Side-chain edits in a minibinder against a Moraxella winged helix-turn-helix protein

Our target is a winged helix-turn-helix domain-containing protein from Moraxella, and the sequence we work with may be a single domain of it.

Here is the target: MTQNQQILDYLMAGNTITPLEALERFGCFSLAARVYELKNTHGKPIQSKLIELPNGKRCAQYWLDRDYIAITSLKDQMGVNGVKSV

And here is the starting design, a minibinder of 69 residues: NFSKEQVEMLEMLFRRLLRGQRENGVKFPEKIAEEVLEAVEKVKRTGSMKDSERFGALFDKFNEIVPNQ

The predicted pose of the binder on its target:
Amino acid sequence: MTQNQQILDYLMAGNTITPLEALERFGCFSLAARVYELKNTHGKPIQSKLIELPNGKRCAQYWLDRDYIAITSLKDQMGVNGVKSV
Amino acid sequence: NFSKEQVEMLEMLFRRLLRGQRENGVKFPEKIAEEVLEAVEKVKRTGSMKDSERFGALFDKFNEIVPNQ
């Protein structure tokens, strides 16, 4: 399973992700690069914002559009084809 | 493979997705979005697997063309 797919599965579950979480969970050293590929190569509507960490530093936080998750899950329940590898 | 309630939910969710993208300034292919909505309406009328598969293909095409954000 690719890092793109691991991250996508995690976001599809309704989770958010930060660079530290991506490193810890998936061994991913560049979450921004994976998000760029998911957005621009695979059409995933990933959203982002900057968050402030307890140490005062800021990092990106990413998630999938909630409506996209809901449509995709419902489409899968209906047995409609079209899920693509990433 | 689907209920009327599921199809109505698909339509609502997709319209909400489009509204959110417009509010966030995301450019998307309006013609493909219209085709997706037309496909959902046809699924509502016919309930056929063929129409459901067409909806799925159009939704996937829509998502492939909207990479900006």

The site of interest centres on a helical stretch of the target that runs from Arg66 to Met78. It begins with charged residues, Arg66 and Asp67, and continues through a largely nonpolar surface formed by Tyr68, Ala70, Ile71, Leu74 and Met78, with Lys75 alongside. The flanking loops supply Asp65 and Val80. A second segment, with Lys39 and Asn40 in a helix and Gly43 to Pro45 in a loop, extends the site.

Every structure and every effect on binding that we discuss comes from computation, and none is an experimental measurement. We compare each mutant with the reference, meaning the best design so far, which at first is the starting design.

1. We begin in the binder's first helix, with Leu10 to Val and Arg16 to His. This mutant is a poorer predicted binder. Neither it nor the reference can be placed reliably on the target, so we have no contacts to compare. Valine is shorter than leucine and less at home in a helix, while histidine gives up arginine's reach and most of its charge. Either edit could be responsible, and we keep neither.

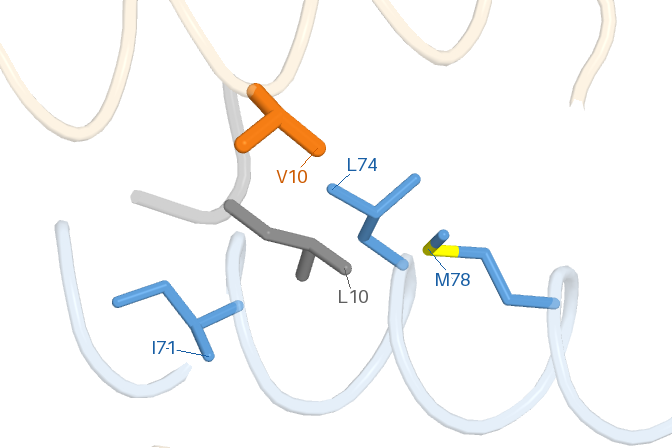
Binder Leu10 to Val, with the old side chain in gray, the new one in orange, and target Ile71, Leu74 and Met78 in blue. Each close-up shows one of several predicted models, with close polar atoms joined by dashes; some don't hold up in repeat predictions, and the text doesn't count them.

2. In the same helix we take Phe14 to Ile, and predicted affinity decreases. The binding arrangement is uncertain with either residue, so contacts cannot tell us why. Both side chains are hydrophobic, which suggests that the size or flat shape of the ring matters, or that the branched isoleucine suits the helix less well. Phe14 stays.

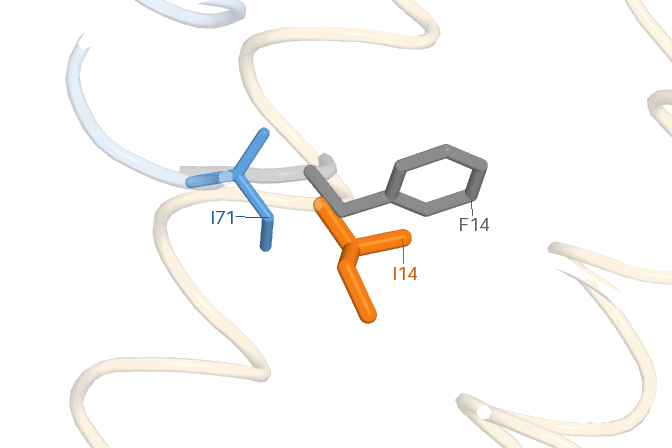
Binder Phe14 to Ile, shown with target Ile71.

3. Moving to the binder's third helix, we have Val66 to Tyr. The mutant is predicted to bind worse. A compact nonpolar side chain becomes a large ring with a hydroxyl group, and perhaps that bulk is hard to accommodate. With no dependable placement before or after, this remains a guess. We retain Val66.

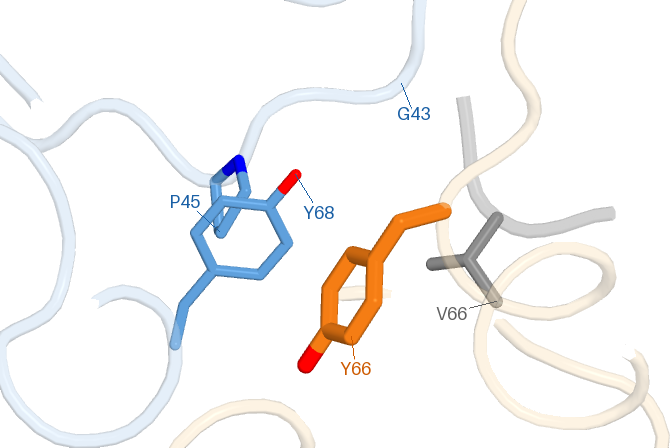
Binder Val66 to Tyr near target Gly43, Pro45 and Tyr68, with the old binder laid onto the new pose.

4. Also in the third helix, Phe59 to Tyr is computed to be unfavorable. The whole difference is a hydroxyl group, which is costly to bury unless it finds a hydrogen-bond partner. That may be the problem here, although neither complex is defined well enough to show it. The reference keeps its phenylalanine.

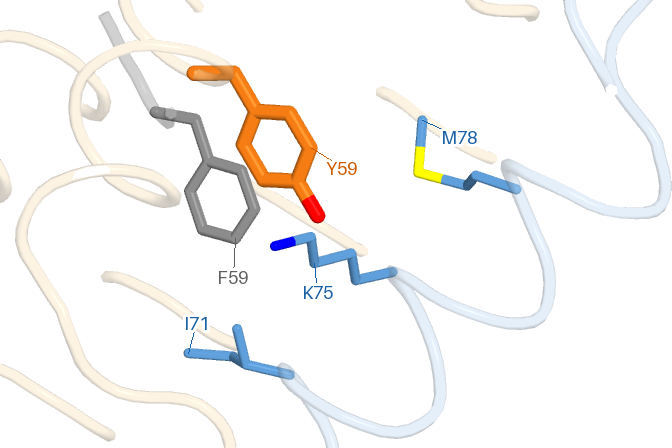
Binder Phe59 to Tyr with target Ile71, Lys75 and Met78, the old binder being superimposed on the new pose.

5. Back in the first helix, Arg16 to Tyr gives a poorer predicted binder. This time position 16 changes alone, so we can assign the loss to it. A flexible, charged side chain becomes a rigid, neutral one, but the docking is unresolved for both, and we cannot tell whether losing arginine or gaining tyrosine does the harm. Arg16 remains.

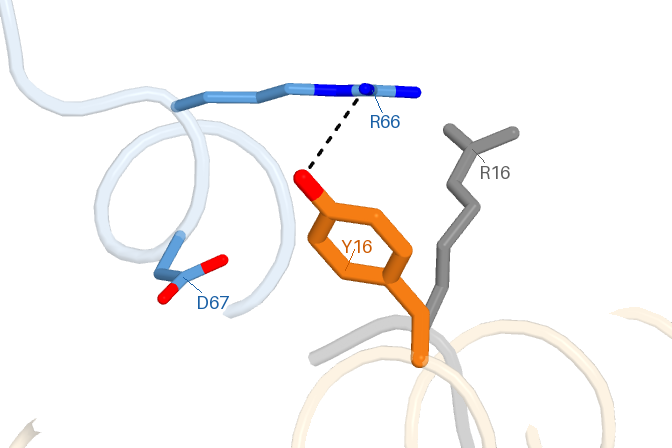
Binder Arg16 to Tyr with target Arg66 and Asp67, the old binder being laid onto the new pose.

6. Next is Phe2 to Tyr, in the loop at the binder's amino terminus. Predicted affinity is about the same. The reference has no settled position on the target, whereas in the mutant Tyr2 rests against target Met78. Aromatic rings and methionine are common partners, yet this contact brings no clear benefit, and the edit is not carried forward.

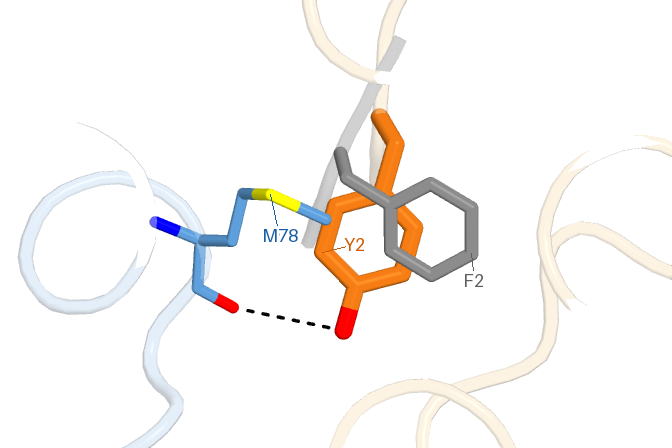
Binder Phe2 to Tyr beside target Met78.

7. With Leu17 to Glu, in the first helix, the design is predicted to bind worse. Neither version yields a trustworthy complex, so we can reason only from chemistry. Replacing a hydrophobic side chain with a carboxylate could remove useful packing or put a negative charge where it is unwelcome. We stay with leucine.

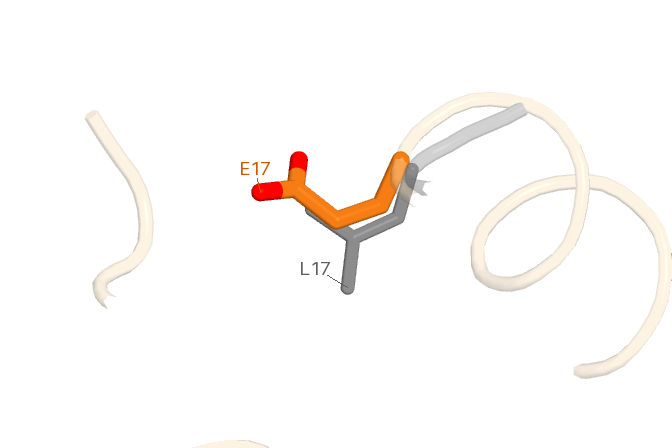
Binder Leu17 to Glu, with the old binder laid onto the new pose and no target residue near enough to be drawn.

8. Now consider Gly56 to Phe, in the third helix. Predicted affinity increases greatly. With glycine the binder has no reliable placement; with phenylalanine it does, and the ring lies against target Ile71, Lys75, Met78 and Val80. Glycine has no side chain to offer this surface, while a large ring can cover the nonpolar residues and the hydrocarbon part of the lysine. That burial is the likely source of the gain, and removing a flexible glycine may also steady the helix. This mutant becomes the reference.

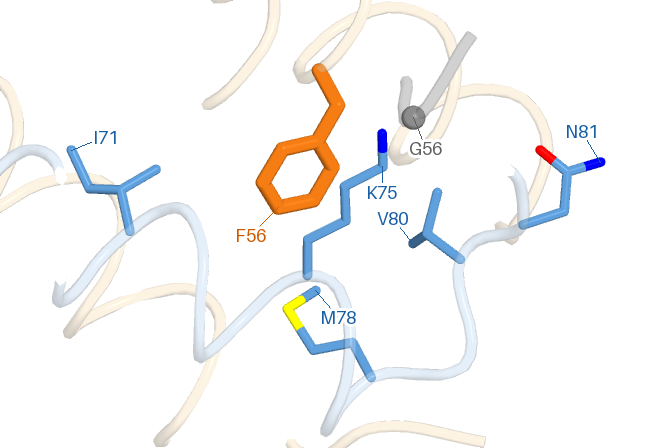
Binder Gly56 to Phe among target Ile71, Lys75, Met78, Val80 and Asn81.

9. We combine Gln6 to Arg in the first helix with Phe56 to Arg in the third. The result is a far poorer predicted binder. In the reference, Gln6 lies against target Leu74 and Met78, and Phe56 covers the patch we have just seen. In the mutant, the complex is no longer well defined. Both edits bring positive charge to a mostly nonpolar surface, with target Lys75 nearby. Losing the ring is a natural suspect, but the two effects are not separated. Both edits are dropped.

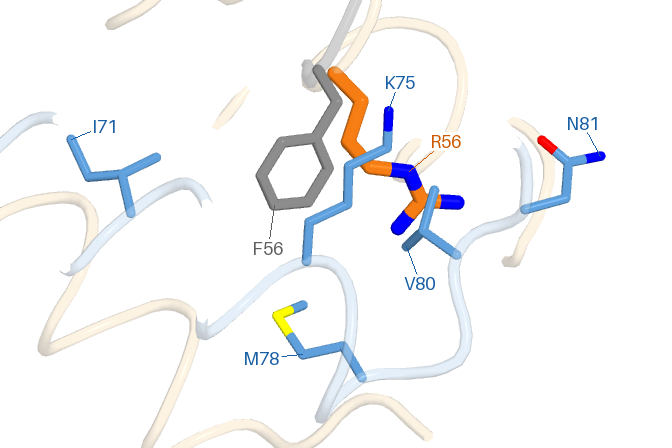
Binder Phe56 to Arg with target Ile71, Lys75, Met78, Val80 and Asn81, the mutant being laid onto the earlier design's pose.

10. In the third helix again, Phe55 to Ile is computed to be strongly unfavorable. Phe55 only grazes target Ile71, and yet with isoleucine the binder loses its reliable placement altogether. So slight a contact does not explain so large an effect. The ring may instead support the binder's own fold, holding the helices in position for the target. Phe55 is retained.

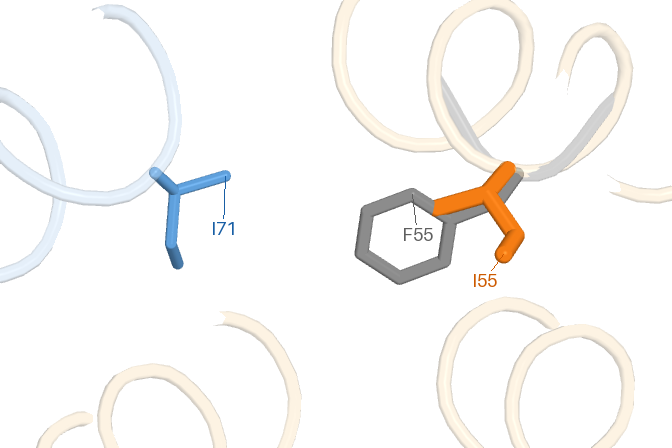
Binder Phe55 to Ile near target Ile71, with the mutant superimposed on the earlier design's pose.

11. One turn earlier in that helix comes Ser52 to Leu. This mutant is predicted to bind better. The small, polar serine scarcely reaches target Met78 and Val80, whereas leucine packs against both, plausibly burying more of their nonpolar surface. Some contacts disappear elsewhere: binder Gln6 leaves target Leu74, binder Met49 leaves target Val80, and binder Phe56 leaves target Met78. The new packing appears to outweigh these losses, and Leu52 joins Phe56 in the reference.

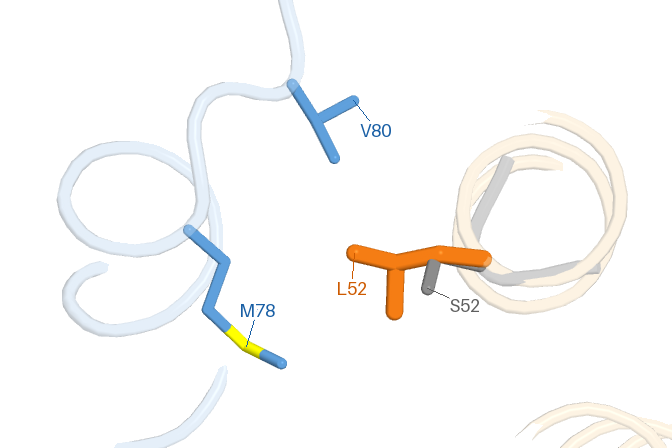
Binder Ser52 to Leu beside target Met78 and Val80.

12. Two edits come together in the first helix, Met9 to Val and Arg16 to Asp, and predicted affinity hardly changes. Valine keeps the contact that methionine makes with target Leu74. Arg16 forms a salt bridge with target Asp67 but also sits near the positive target Arg66. Aspartate escapes that repulsion, loses the bridge, and lies against Asp67, negative beside negative. Elsewhere, binder Asn68 gains a hydrogen bond to target Lys39. These changes may offset one another, and at least in this combination the salt bridge seems dispensable. The reference is unchanged.

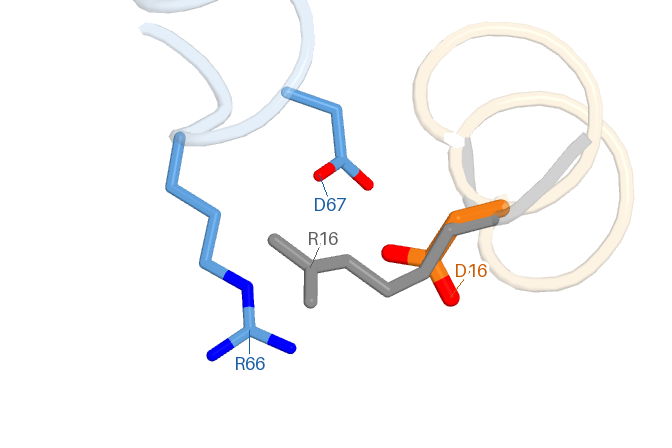
Binder Arg16 to Asp, shown with target Arg66 and Asp67.

13. Here we pair Gln21 to Tyr in the first helix with Pro67 to Ala in the third, and get a better predicted binder. Neither original residue has a lasting contact with the target. Tyr21 now brushes target Pro45, Gln47 and Asp65, and Ala67 nestles against target Lys39, Gly43 and Lys44. Its binder neighbours Val66 and Asn68 gain contacts with target Pro45 and Asn40, respectively, while binder Leu17 exchanges target Tyr68 for Asp65. Replacing proline may let the helix end settle closer to the target, but neither edit is tested alone. Both enter the reference.

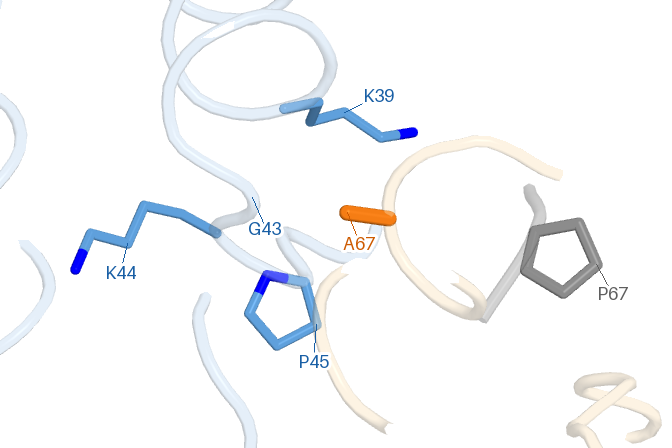
Binder Pro67 to Ala with target Lys39, Gly43, Lys44 and Pro45, the old binder being laid onto the new pose.

14. We turn to Asn63 to Leu, in the third helix. Predicted affinity decreases sharply. Both side chains lie against target Pro45 and Tyr68, so the immediate partners do not explain the drop. Farther away, binder Phe14, Leu17 and Val66 lose their respective contacts with target Ile71, Asp65 and Pro45, although binder Gln6 regains target Leu74. One reading is that the bulkier, nonpolar leucine fits poorly here and shifts the whole binder. We keep Asn63.

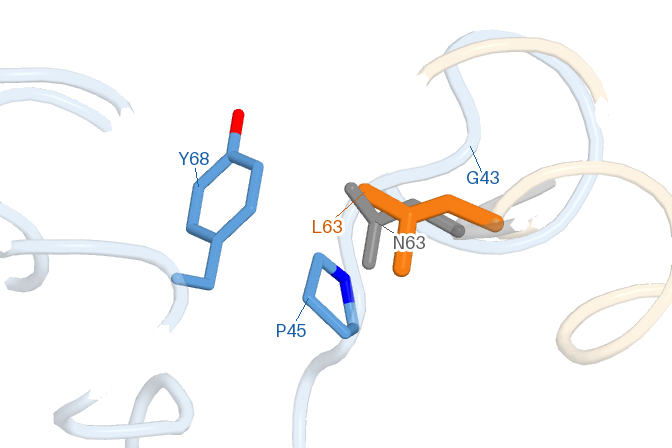
Binder Asn63 to Leu near target Gly43, Pro45 and Tyr68.

15. In the same helix, Asn63 to Asp with Asn68 to Gln is predicted to bind about as well as the reference. Aspartate preserves the packing against target Pro45 and Tyr68. Asn68 rests on target Asn40, whereas Gln68 only skims it and Lys39, and the backbone hydrogen bond between binder Leu17 and target Asp67 is lost. Since aspartate closely resembles asparagine in shape, the contrast with leucine suggests that position 63 suits a short polar side chain. Neither edit is adopted.

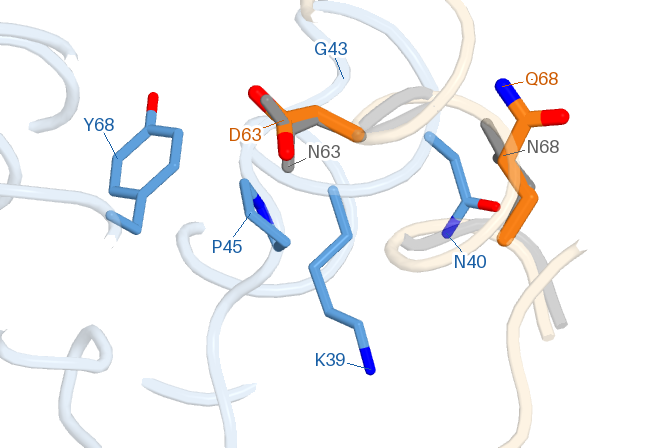
Binder Asn63 to Asp and Asn68 to Gln, with target Lys39, Asn40, Gly43, Pro45 and Tyr68.

16. Glu64 to Tyr, also in the third helix, is computed to be roughly neutral. Glutamate makes only glancing contact with target Gly43. Tyrosine lies along target Thr41, His42 and Gly43 and hydrogen-bonds to the Thr41 backbone, while binder Asn68 gains a hydrogen bond to the backbone of target Lys39. The added contacts do not explain the flat result, though hydrogen bonds at an exposed edge may merely replace those made with water. Glu64 stays.

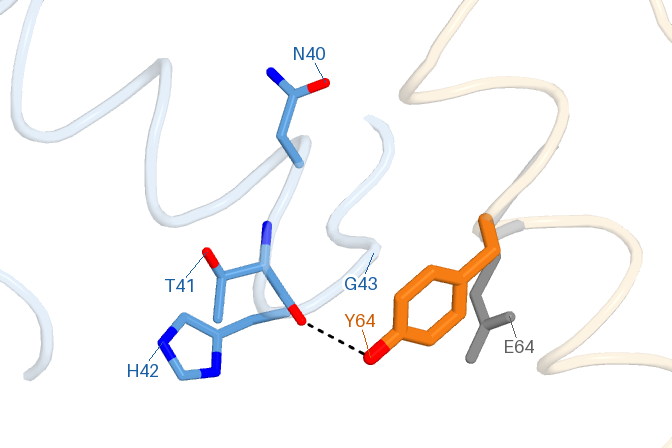
Binder Glu64 to Tyr alongside target Asn40, Thr41, His42 and Gly43.

The best design of the series is therefore mutant 13, which carries Gln21 to Tyr, Ser52 to Leu, Gly56 to Phe and Pro67 to Ala. It is a far better predicted binder than the starting design, and its interface is modelled with confidence.

Its sequence is: NFSKEQVEMLEMLFRRLLRGYRENGVKFPEKIAEEVLEAVEKVKRTGSMKDLERFFALFDKFNEIVANQ

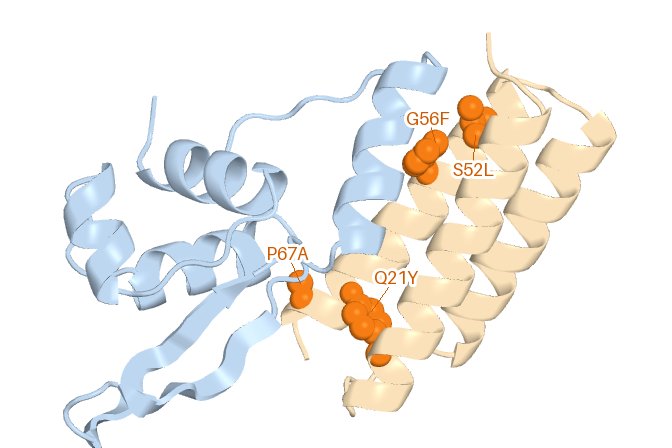
The whole final complex, with the target in pale blue, the binder in pale orange, and the side chains that differ from the start as orange spheres.

So what does this target want from a binder? Above all, the predictions favor hydrophobic cover for the surface around target Ile71, Leu74, Met78 and Val80. The binder's third helix supplies an aromatic ring at 56 and a leucine at 52, along with Phe59 against target Tyr68 and Ile71. The first helix adds Met9, Leu10, Leu13 and Phe14, while binder Phe2 and Gln6 lie against target Met78. Phenylalanine is also favored at binder position 55, possibly for the sake of the fold.

At the more polar end of the site, the predictions favor binder Leu17 against target Asp65 and Asp67, acidic neighbours that would plausibly repel a glutamate. They also favor a short polar residue at 63 and the compact Val66 beside target Pro45, and Tyr21 with Ala67 as a pair. Binder Arg16 bridges to target Asp67, though its charge does not appear essential.

As for what to avoid, the predictions argue against glycine at binder position 56, arginines at 6 and 56 together, isoleucine in place of the rings at 14 and 55, glutamate at 17, leucine at 63, and tyrosine at 16, 59 or 66. Extra contacts from position 64 leave predicted affinity about where it is, so the priority is to cover the target's nonpolar patch with side chains that fit it.